# Tuning a minibinder against a twin-arginine translocation pathway signal protein

The target is a twin-arginine translocation pathway signal protein from Myxococcota, possibly just one domain of it.

Target sequence: MGGFGGSPSTGGAGGGGDPFATCHQRGPTEGCYITEDNILGPYYKPGAPFDGNIADDLPGDLMLIQGVVYGCDCETPLAGAIVDVWQADSEGAYDNAGFTLRGKIETDENGRYSFVTIKPGWYLNGATYRPAHIHYKVSHADGLALTTQLYFEGDPYIDGDPYVKESLIIPLANGNVGRQAGLVGTFDIVLG

The starting design is a helical minibinder of 63 residues: SKEEMIERKEEILVSLQAHMDDPEFFESQVPIYFQVFMTDDPEELEELAEQFFNALEEYEASR

Here is the predicted structure of the unmutated complex.
């Protein structure tokens, strides 16, 4: 599943240590690890607006993604991290001219981010489809950055895709997205 | 060297992304991007680079 074991639960009293005093390795390793990177791809655009709801009125399955951004100690939440996401629409097409299905989220004082979107469709790459995925660029003022992708359990194209990494696949559960039924997933990020 | 390959791959990516606002050309070259990413063979990388930059020259001449 998602690649970290470092929860602040054990050290909750007196938290707030230096998030870089003791760094774990980039995964996959046993226990907690720095989140694996993944290919940037050809569709990244800088300059997306800060927007926690990129679904708008678009067709597709409504989806809430949430998580915490941690420092490389896997324990210290990072406030002020920028989570820059982009994805295809439900039919597998990217908006290259504008910023549809692109947005930035800043983590709160507890390192938390969330955004509402739609489940991306499959994009044909040559003779095979890419599984559904959301691209991430995550950065923090300390200069650490991560480029990766998020994938979802059960996608029929995962096994055939040369870019997927197992640690980047999360389950989705049925749940509420605001007042509507939708899919809910959790993707925690460890910057290293 | 690996460093030279990384630099060559980045050169192709940057040039491709500079044409993102022309969807017909851009989308025609997206498959080359993925092949460039996957190769560890310097000869294959140069063949892909030639394909891409030849396509770019033809596109520029047709404008």
């Amino acid at each position: 599943m998602g690649g970290f074991g470092g929860s602040p639960s054990t050290g909750g009293a007196g938290g707030g240590g230096d998030p870089f005093a003791t760094c774990h390795q980039r995964g996959p390793t046993e226990g907690c690890y720095i989140t694996e990177d993944n290919i940037l791809g050809p569709y990244y655009k800088p300059g997306a607006p800060f927007d926690g709801n990129i679904a708008d009125d678009l067709p597709g399955d409504l989806m809430l993604i949430q998580g915490v951004v941690y420092g490389c100690d896997c324990e210290t939440p990072l406030a002020g991290a920028i989570v820059d996401v982009w994805q295809a629409d439900s039919e597998g097409a990217y908006d290259n001219a504008g910023f549809t299905l692109r947005g930035k989220i800043e983590t709160d004082e507890n390192g938390r981010y969330s955004f509402v979107t739609i489940k991306p469709g499959w994009y044909l790459n040559g003779a095979t489809y890419r599984p559904a995925h959301i691209h991430y660029k995550v950065s923090h003022a300390d200069g650490l950055a991560l480029t990766t992708q998020l994938y979802f359990e059960g996608d029929p194209y995962i096994d055939g895709d040369p870019y997927v990494k197992e640690s980047l696949i999360i389950p989705l559960a049925n749940g509420n997205v605001g007042r509507q039924a939708g899919l809910v997933g959790t993707f925690d990020i460890v910057l290293g | 060297s690996k460093e030279e390959m990384i630099e060559r791959k980045e050169e192709i990516l940057v040039s491709l992304q500079a044409h993102m606002d022309d969807p017909e050309f851009f989308e025609s070259q997206v498959p080359i991007y993925f092949q460039v990413f996957m190769t560890d063979d310097p000869e294959e990388l140069e063949e892909l680079a030639e394909q891409f930059f030849n396509a770019l020259e033809e596109y520029e001449a047709s404008r």

The site is mostly loops. A stretch from target Ile39 to Lys45 exposes both hydrophobic side chains and backbone, with Asn96, Asn125 and Tyr163 nearby. The binder meets it with its second helix and the preceding loop.

All structures and effects on binding here are computed, and none has been tested experimentally. Each mutant is built from, and compared with, the best design so far, called the reference. Replacements are always in the binder.

## Asparagine at 34, leucine at 37

With asparagine in place of Phe34 and leucine in place of Phe37, the mutant is predicted to bind about as well as the reference. Both phenylalanines lie in the second helix against target Ile39 and Tyr163, and Phe34 also reaches Pro42 and Asn125. The mutant has no reliable pose, so contacts cannot explain the tie. The starting design stays.

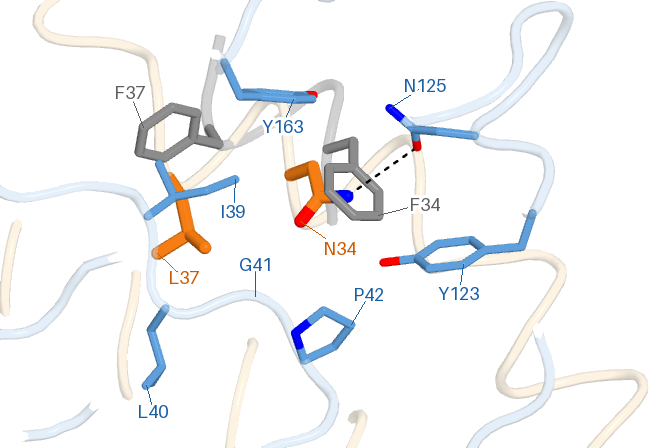
Asn34 and Leu37 near target Ile39, Pro42 and Tyr163, with old side chains gray, new ones orange and target residues blue. Only one of the repeated predictions is pictured each time, with dashes for its possible hydrogen bonds; the text follows the consensus of the predictions, so the two can differ.

## Tyrosine at 26, alanine at 27, leucine at 34

For tyrosine in place of Phe26, alanine in place of Glu27 and leucine in place of Phe34, the prediction is a loss of affinity. In the reference, Phe26 rests on target Pro42 and Tyr43, and Glu27 hydrogen-bonds to Tyr43. Alanine cannot make that bond, but with several changes and an uncertain pose, no single cause stands out.

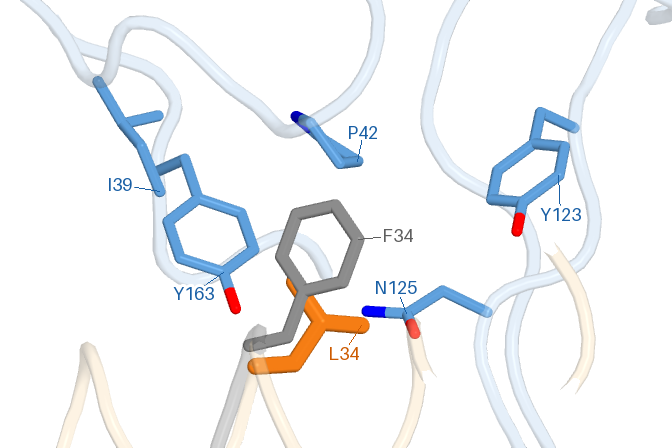
Leu34, laid onto the reference pose, near target Ile39, Pro42 and Tyr163.

## Isoleucine at 27, glutamate at 34

With isoleucine in place of Glu27 and glutamate in place of Phe34, the binder is expected to be inferior. Its placement is unresolved. Isoleucine gives up the hydrogen bond to target Tyr43, while glutamate brings charge to a largely hydrophobic patch, and either could be costly.

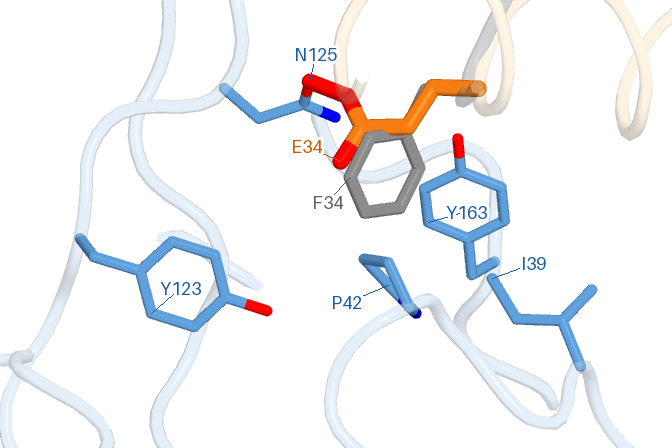
Glu34 near target Ile39, Pro42, Asn125 and Tyr163.

## Glutamine at 38

Put glutamine in place of Met38, and predicted binding stays about where it was. Met38 leans on target Tyr163, while glutamine, similar in length but polar, gives no dependable pose. The tie suggests that this contact contributes little in the starting design, which remains the reference.

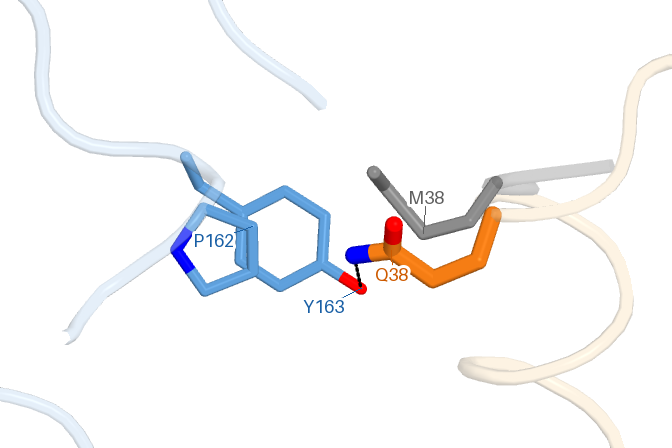
Gln38 beside target Pro162 and Tyr163.

## Leucine at 27, phenylalanine at 33 and 38

The modelled interaction suffers with leucine in place of Glu27, phenylalanine in place of Tyr33 and phenylalanine in place of Met38. Tyr33 lies over target Ile39, Gly41 and Pro42 and hydrogen-bonds to the Gly41 backbone. The new side chains at 27 and 33 cannot hydrogen-bond, which may matter, though the pose is too uncertain to tell.

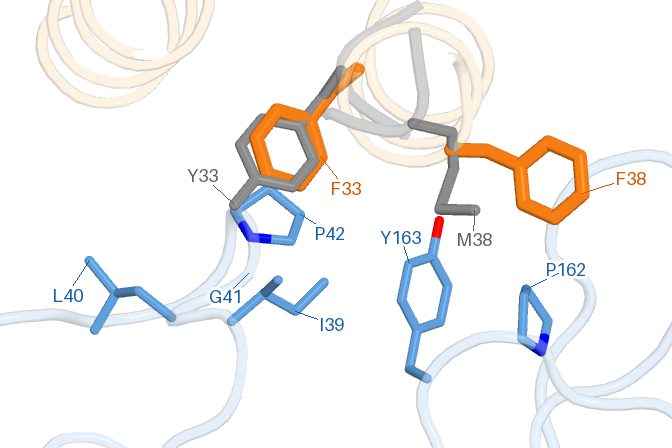
Phe33 and Phe38 near target Ile39 to Pro42, Pro162 and Tyr163.

## Tryptophan at 30, lysine at 33

Tryptophan in place of Val30, together with lysine in place of Tyr33, comes out level with the reference in predicted binding. The binder sits differently, however. Where Val30 touched target Pro42, Trp30 lies against Asn96, and Lys33 touches Pro42 and hydrogen-bonds to its backbone. The new arrangement offers no apparent advantage and is not kept.

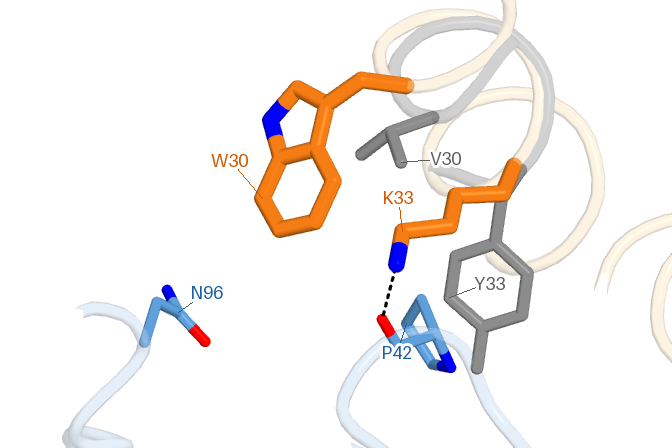
Trp30 and Lys33 with target Pro42 and Asn96, the old binder laid onto the new pose.

## Glutamate at 33

With glutamate in place of Tyr33, the forecast is lower affinity. The ring's packing and its bond to target Gly41 give way to an unsettled pose. A negative charge may be unwelcome here, since a carboxylate cannot donate a hydrogen bond to nearby backbone carbonyls.

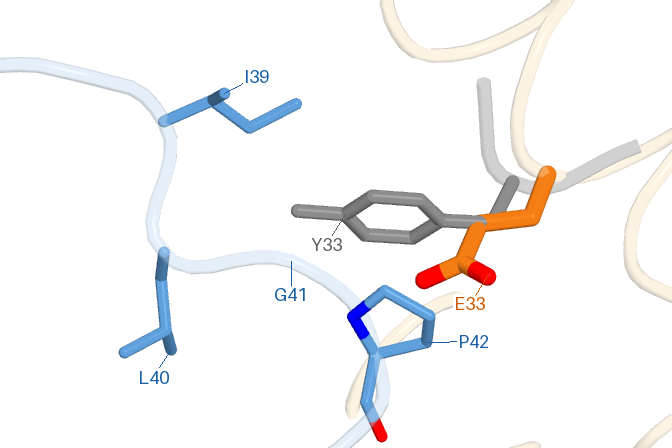
Glu33, laid onto the reference pose, beside target Ile39 to Pro42.

## Glutamine at 33

With glutamine in place of Tyr33, the mutant is predicted to be a superior binder. Gln33 only grazes target Pro42, and the gains appear elsewhere. Binder Gln17, in the first helix, now hydrogen-bonds to the backbone of target Pro42 and Tyr44, and binder Phe34 reaches target Tyr123. A smaller side chain without glutamate's charge may let the binder settle differently. This becomes the reference.

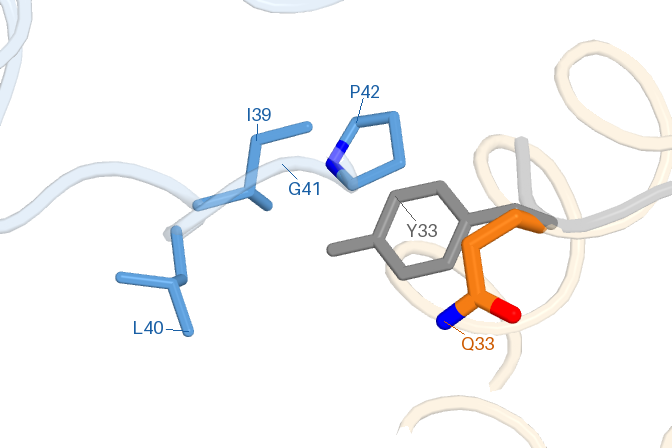
Gln33 beside target Ile39, Leu40, Gly41 and Pro42.

## Glutamate at 21

With glutamate in place of Asp21, computed binding holds roughly steady. Asp21, in the loop between the helices, has no lasting contact with the target. The longer glutamate reaches target Ala97, but this small contact seems to add little, and it is not adopted here.

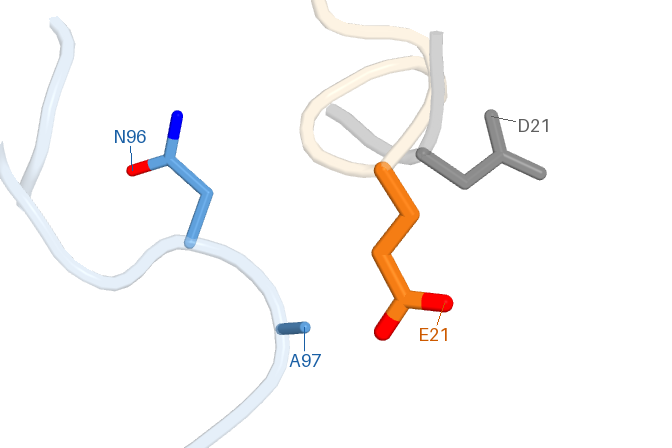
Glu21 near target Asn96 and Ala97.

## Methionine at 34

The predicted interaction benefits from methionine in place of Phe34. Methionine keeps the ring's contacts with target Ile39, Pro42, Asn125 and Tyr163 while giving up Tyr123 and Arg130. Its backbone gains a hydrogen bond to Tyr163, and binder Met38 now touches target Pro162. A flexible hydrophobic chain may fit this patch better than a rigid ring. Met34 is carried forward.

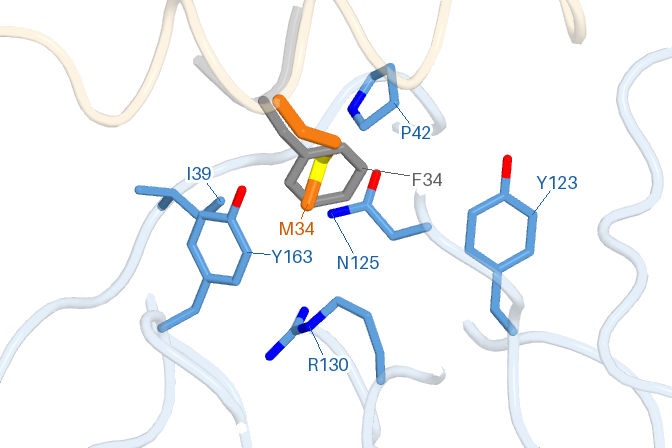
Met34 among target Ile39, Pro42, Tyr123, Asn125, Arg130 and Tyr163.

## Leucine at 30, tyrosine at 34

Leucine in place of Val30, with tyrosine in place of Met34, falls far below the reference in predicted binding. Val30 sits against target Pro42 and Tyr123, one helical turn from Met34. Enlarging both may crowd the interface, but no convincing pose emerges and their effects cannot be separated.

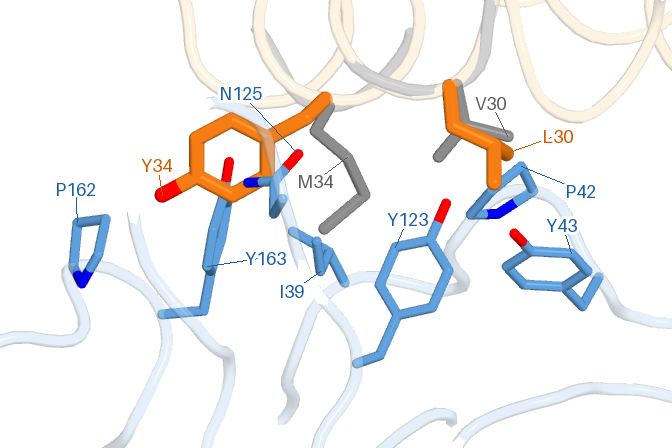
Leu30 and Tyr34, laid onto the reference pose, near target Ile39, Pro42, Tyr123 and Tyr163.

## Glutamate at 37

For glutamate in place of Phe37, the prediction is essentially unchanged affinity. Glu37 keeps the packing on target Ile39, Leu40 and Gly41 and adds hydrogen bonds to the backbone of the latter two. Binder Gln33 settles onto target Pro42, and Met34 reaches Arg130. However, Met34 loses its bond to Tyr163 and Met38 leaves Pro162. Gains and losses appear to cancel, so the reference stands.

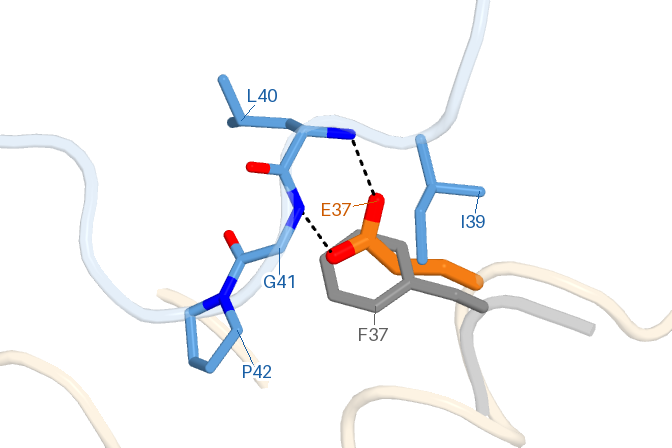
Glu37 against target Ile39, Leu40, Gly41 and Pro42.

## Tyrosine at 23 and 33, glutamate at 37

With tyrosine in place of Pro23, tyrosine in place of Gln33 and glutamate in place of Phe37, the binder is expected to be stronger. Pro23 had no steady contact, whereas Tyr23 brushes target Ala93 and Asn96. The restored Tyr33 covers Gly41 and Pro42, and Glu37 again bonds to the Leu40 and Gly41 backbone. Binder Met20 gains a bond from its backbone to target Asn96, though Met38 leaves Pro162.

Glu37 alone was a tie, so the gain seems to need one or both tyrosines. All three replacements enter the reference.

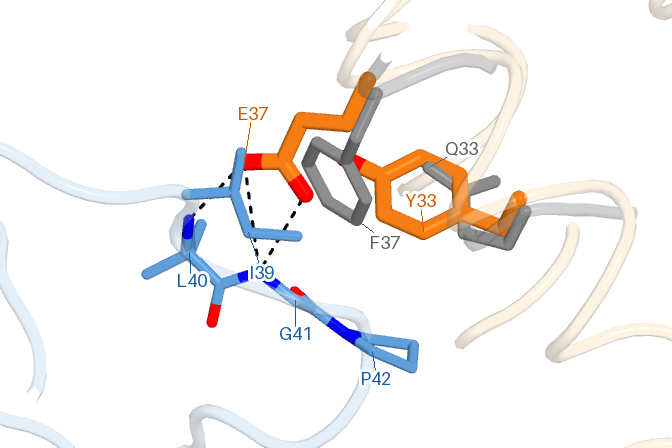
Tyr33 and Glu37 along target Ile39 to Pro42.

## Tyrosine at 26

With tyrosine in place of Phe26, predicted binding drops sharply. The ring still lies on target Pro42 and Tyr43, and its new hydroxyl even hydrogen-bonds to the Pro42 backbone, so the contacts alone do not explain the loss. The hydroxyl may be costly to bury, or may crowd the carbonyl that binder Gln17 also uses.

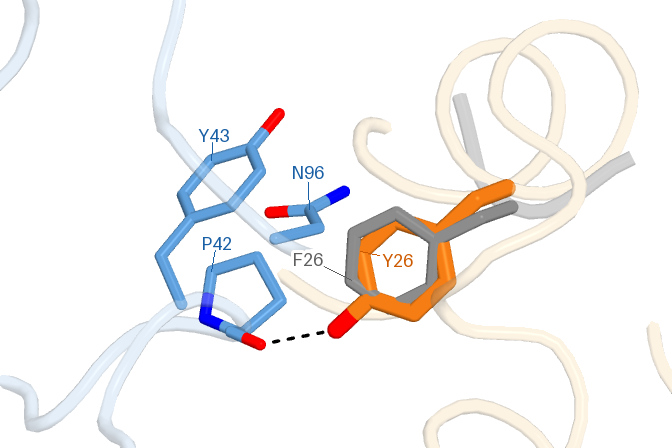
Tyr26 near target Pro42, Tyr43 and Asn96.

## Glutamate at 34

The modelled interaction suffers badly with glutamate in place of Met34. Methionine lies against target Ile39, Asn125 and Tyr163. Glutamate keeps Tyr163 and hydrogen-bonds to Asn125, but loses Ile39. That bond probably cannot repay the lost hydrophobic contact and the cost of partly burying a charge.

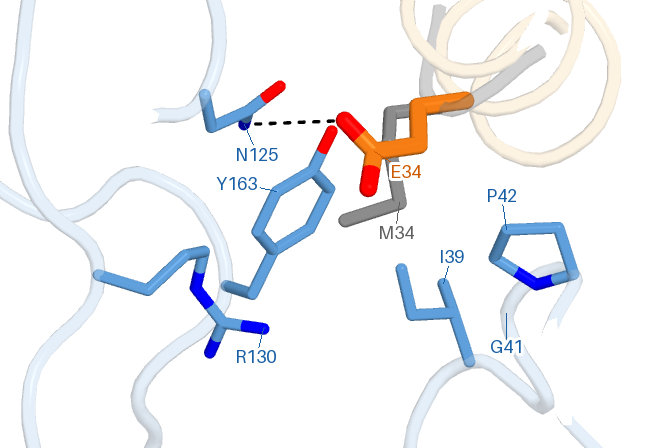
Glu34 near target Ile39, Asn125, Arg130 and Tyr163.

## Valine at 12, glutamate at 21

Valine in place of Ile12, paired with glutamate in place of Asp21, rises above the reference in predicted binding. Neither side chain at 12, in the first helix, makes steady contact with the target. Glu21 again reaches target Ala97, while binder Met38 gains Ile39 and Met34 loses Asn125.

Glu21 alone made little difference in an earlier design, and Val12 has no test of its own, so the source of the gain is unclear. Both are kept.

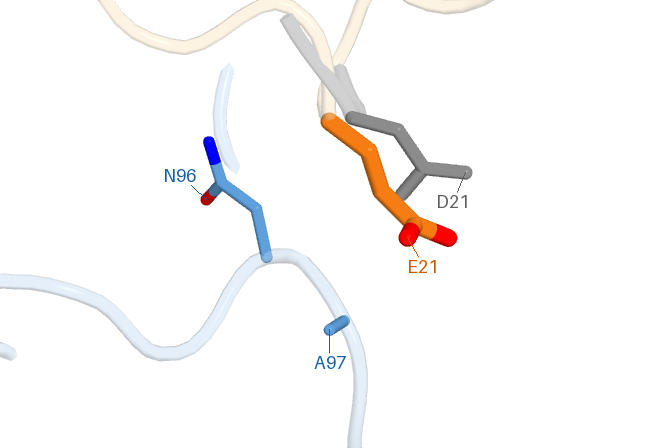
Glu21 beside target Asn96 and Ala97.

## Phenylalanine at 16, tryptophan at 17, leucine at 26

For phenylalanine in place of Leu16, tryptophan in place of Gln17 and leucine in place of Phe26, a large loss of affinity is predicted. Leu16 only skims target Pro42, but Gln17 bonds to the Pro42 and Tyr44 backbone, and Phe26 covers Pro42 and Tyr43. Losing the amide and the ring while adding bulk plausibly disrupts this region, although the mutant has no trustworthy pose to confirm it.

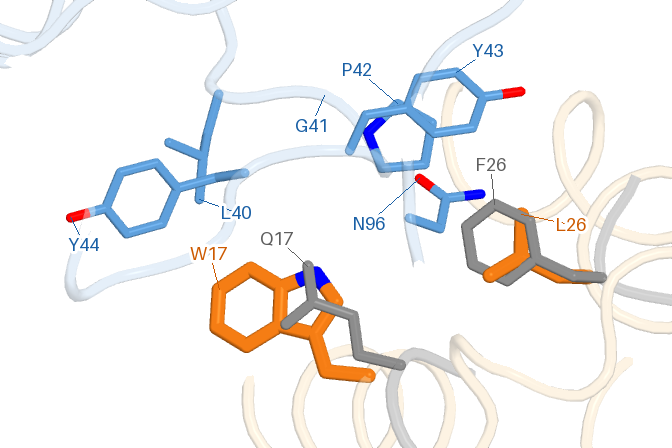
Trp17 and Leu26 near target Pro42, Tyr43, Tyr44 and Asn96.

## Tyrosine at 26, with Val12 and Glu21 present

With tyrosine in place of Phe26 in the updated reference, the binder is predicted to be far inferior. The hydroxyl again bonds to the target Pro42 backbone, and this time the ring keeps Tyr43 but loses its packing on Pro42. The repeated result suggests that this spot suits a plain aromatic ring.

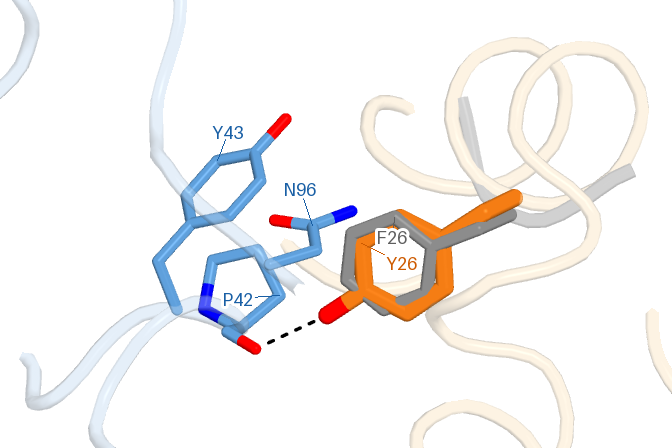
Tyr26 beside target Pro42, Tyr43 and Asn96.

## The overall best design

The best design carries Val12, Glu21, Tyr23, Met34 and Glu37, with position 33 back at its original tyrosine. It is predicted to bind far better than the start, and its interface is modelled with confidence.

Final sequence: SKEEMIERKEEVLVSLQAHMEDYEFFESQVPIYMQVEMTDDPEELEELAEQFFNALEEYEASR

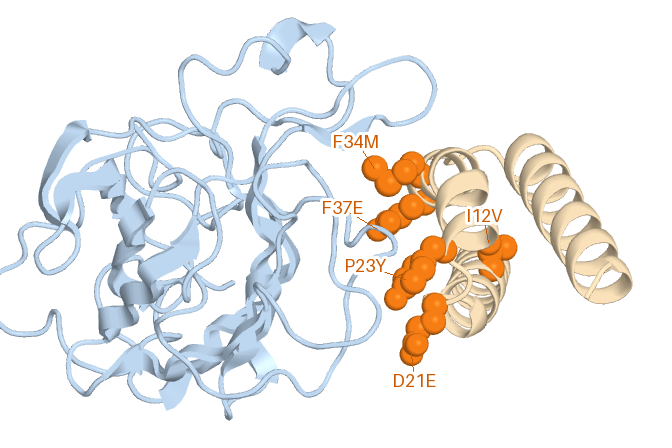
The whole final complex, with the target pale blue, the binder pale orange and side chains that differ from the start as orange spheres.

## What this target wants

The predictions favor a binder that covers target Pro42 and Tyr43 with hydrophobic side chains and offers polar partners to the surrounding backbone. Binder Leu13, Phe26, Val30 and Tyr33 rest on Pro42, while Met20 and Phe26 meet Tyr43. Gln17 supplies an amide for the Pro42 and Tyr44 backbone, and Glu37 a carboxylate for that of Leu40 and Gly41. Glu27 bonds to Tyr43 and looks worth keeping, although it was only ever replaced alongside other residues.

Against target Ile39 and Tyr163, the predictions favor flexible, hydrophobic methionine at 34, with Met38 in support. Position 33 accepts glutamine or tyrosine, depending on the rest of the design.

They disfavor a hydroxyl on the ring at 26, negative charge at 33 or 34, and enlarging 30 and 34 together. A new hydrogen bond is no guarantee: Tyr26 and Glu34 each make one, and both are predicted to weaken binding greatly.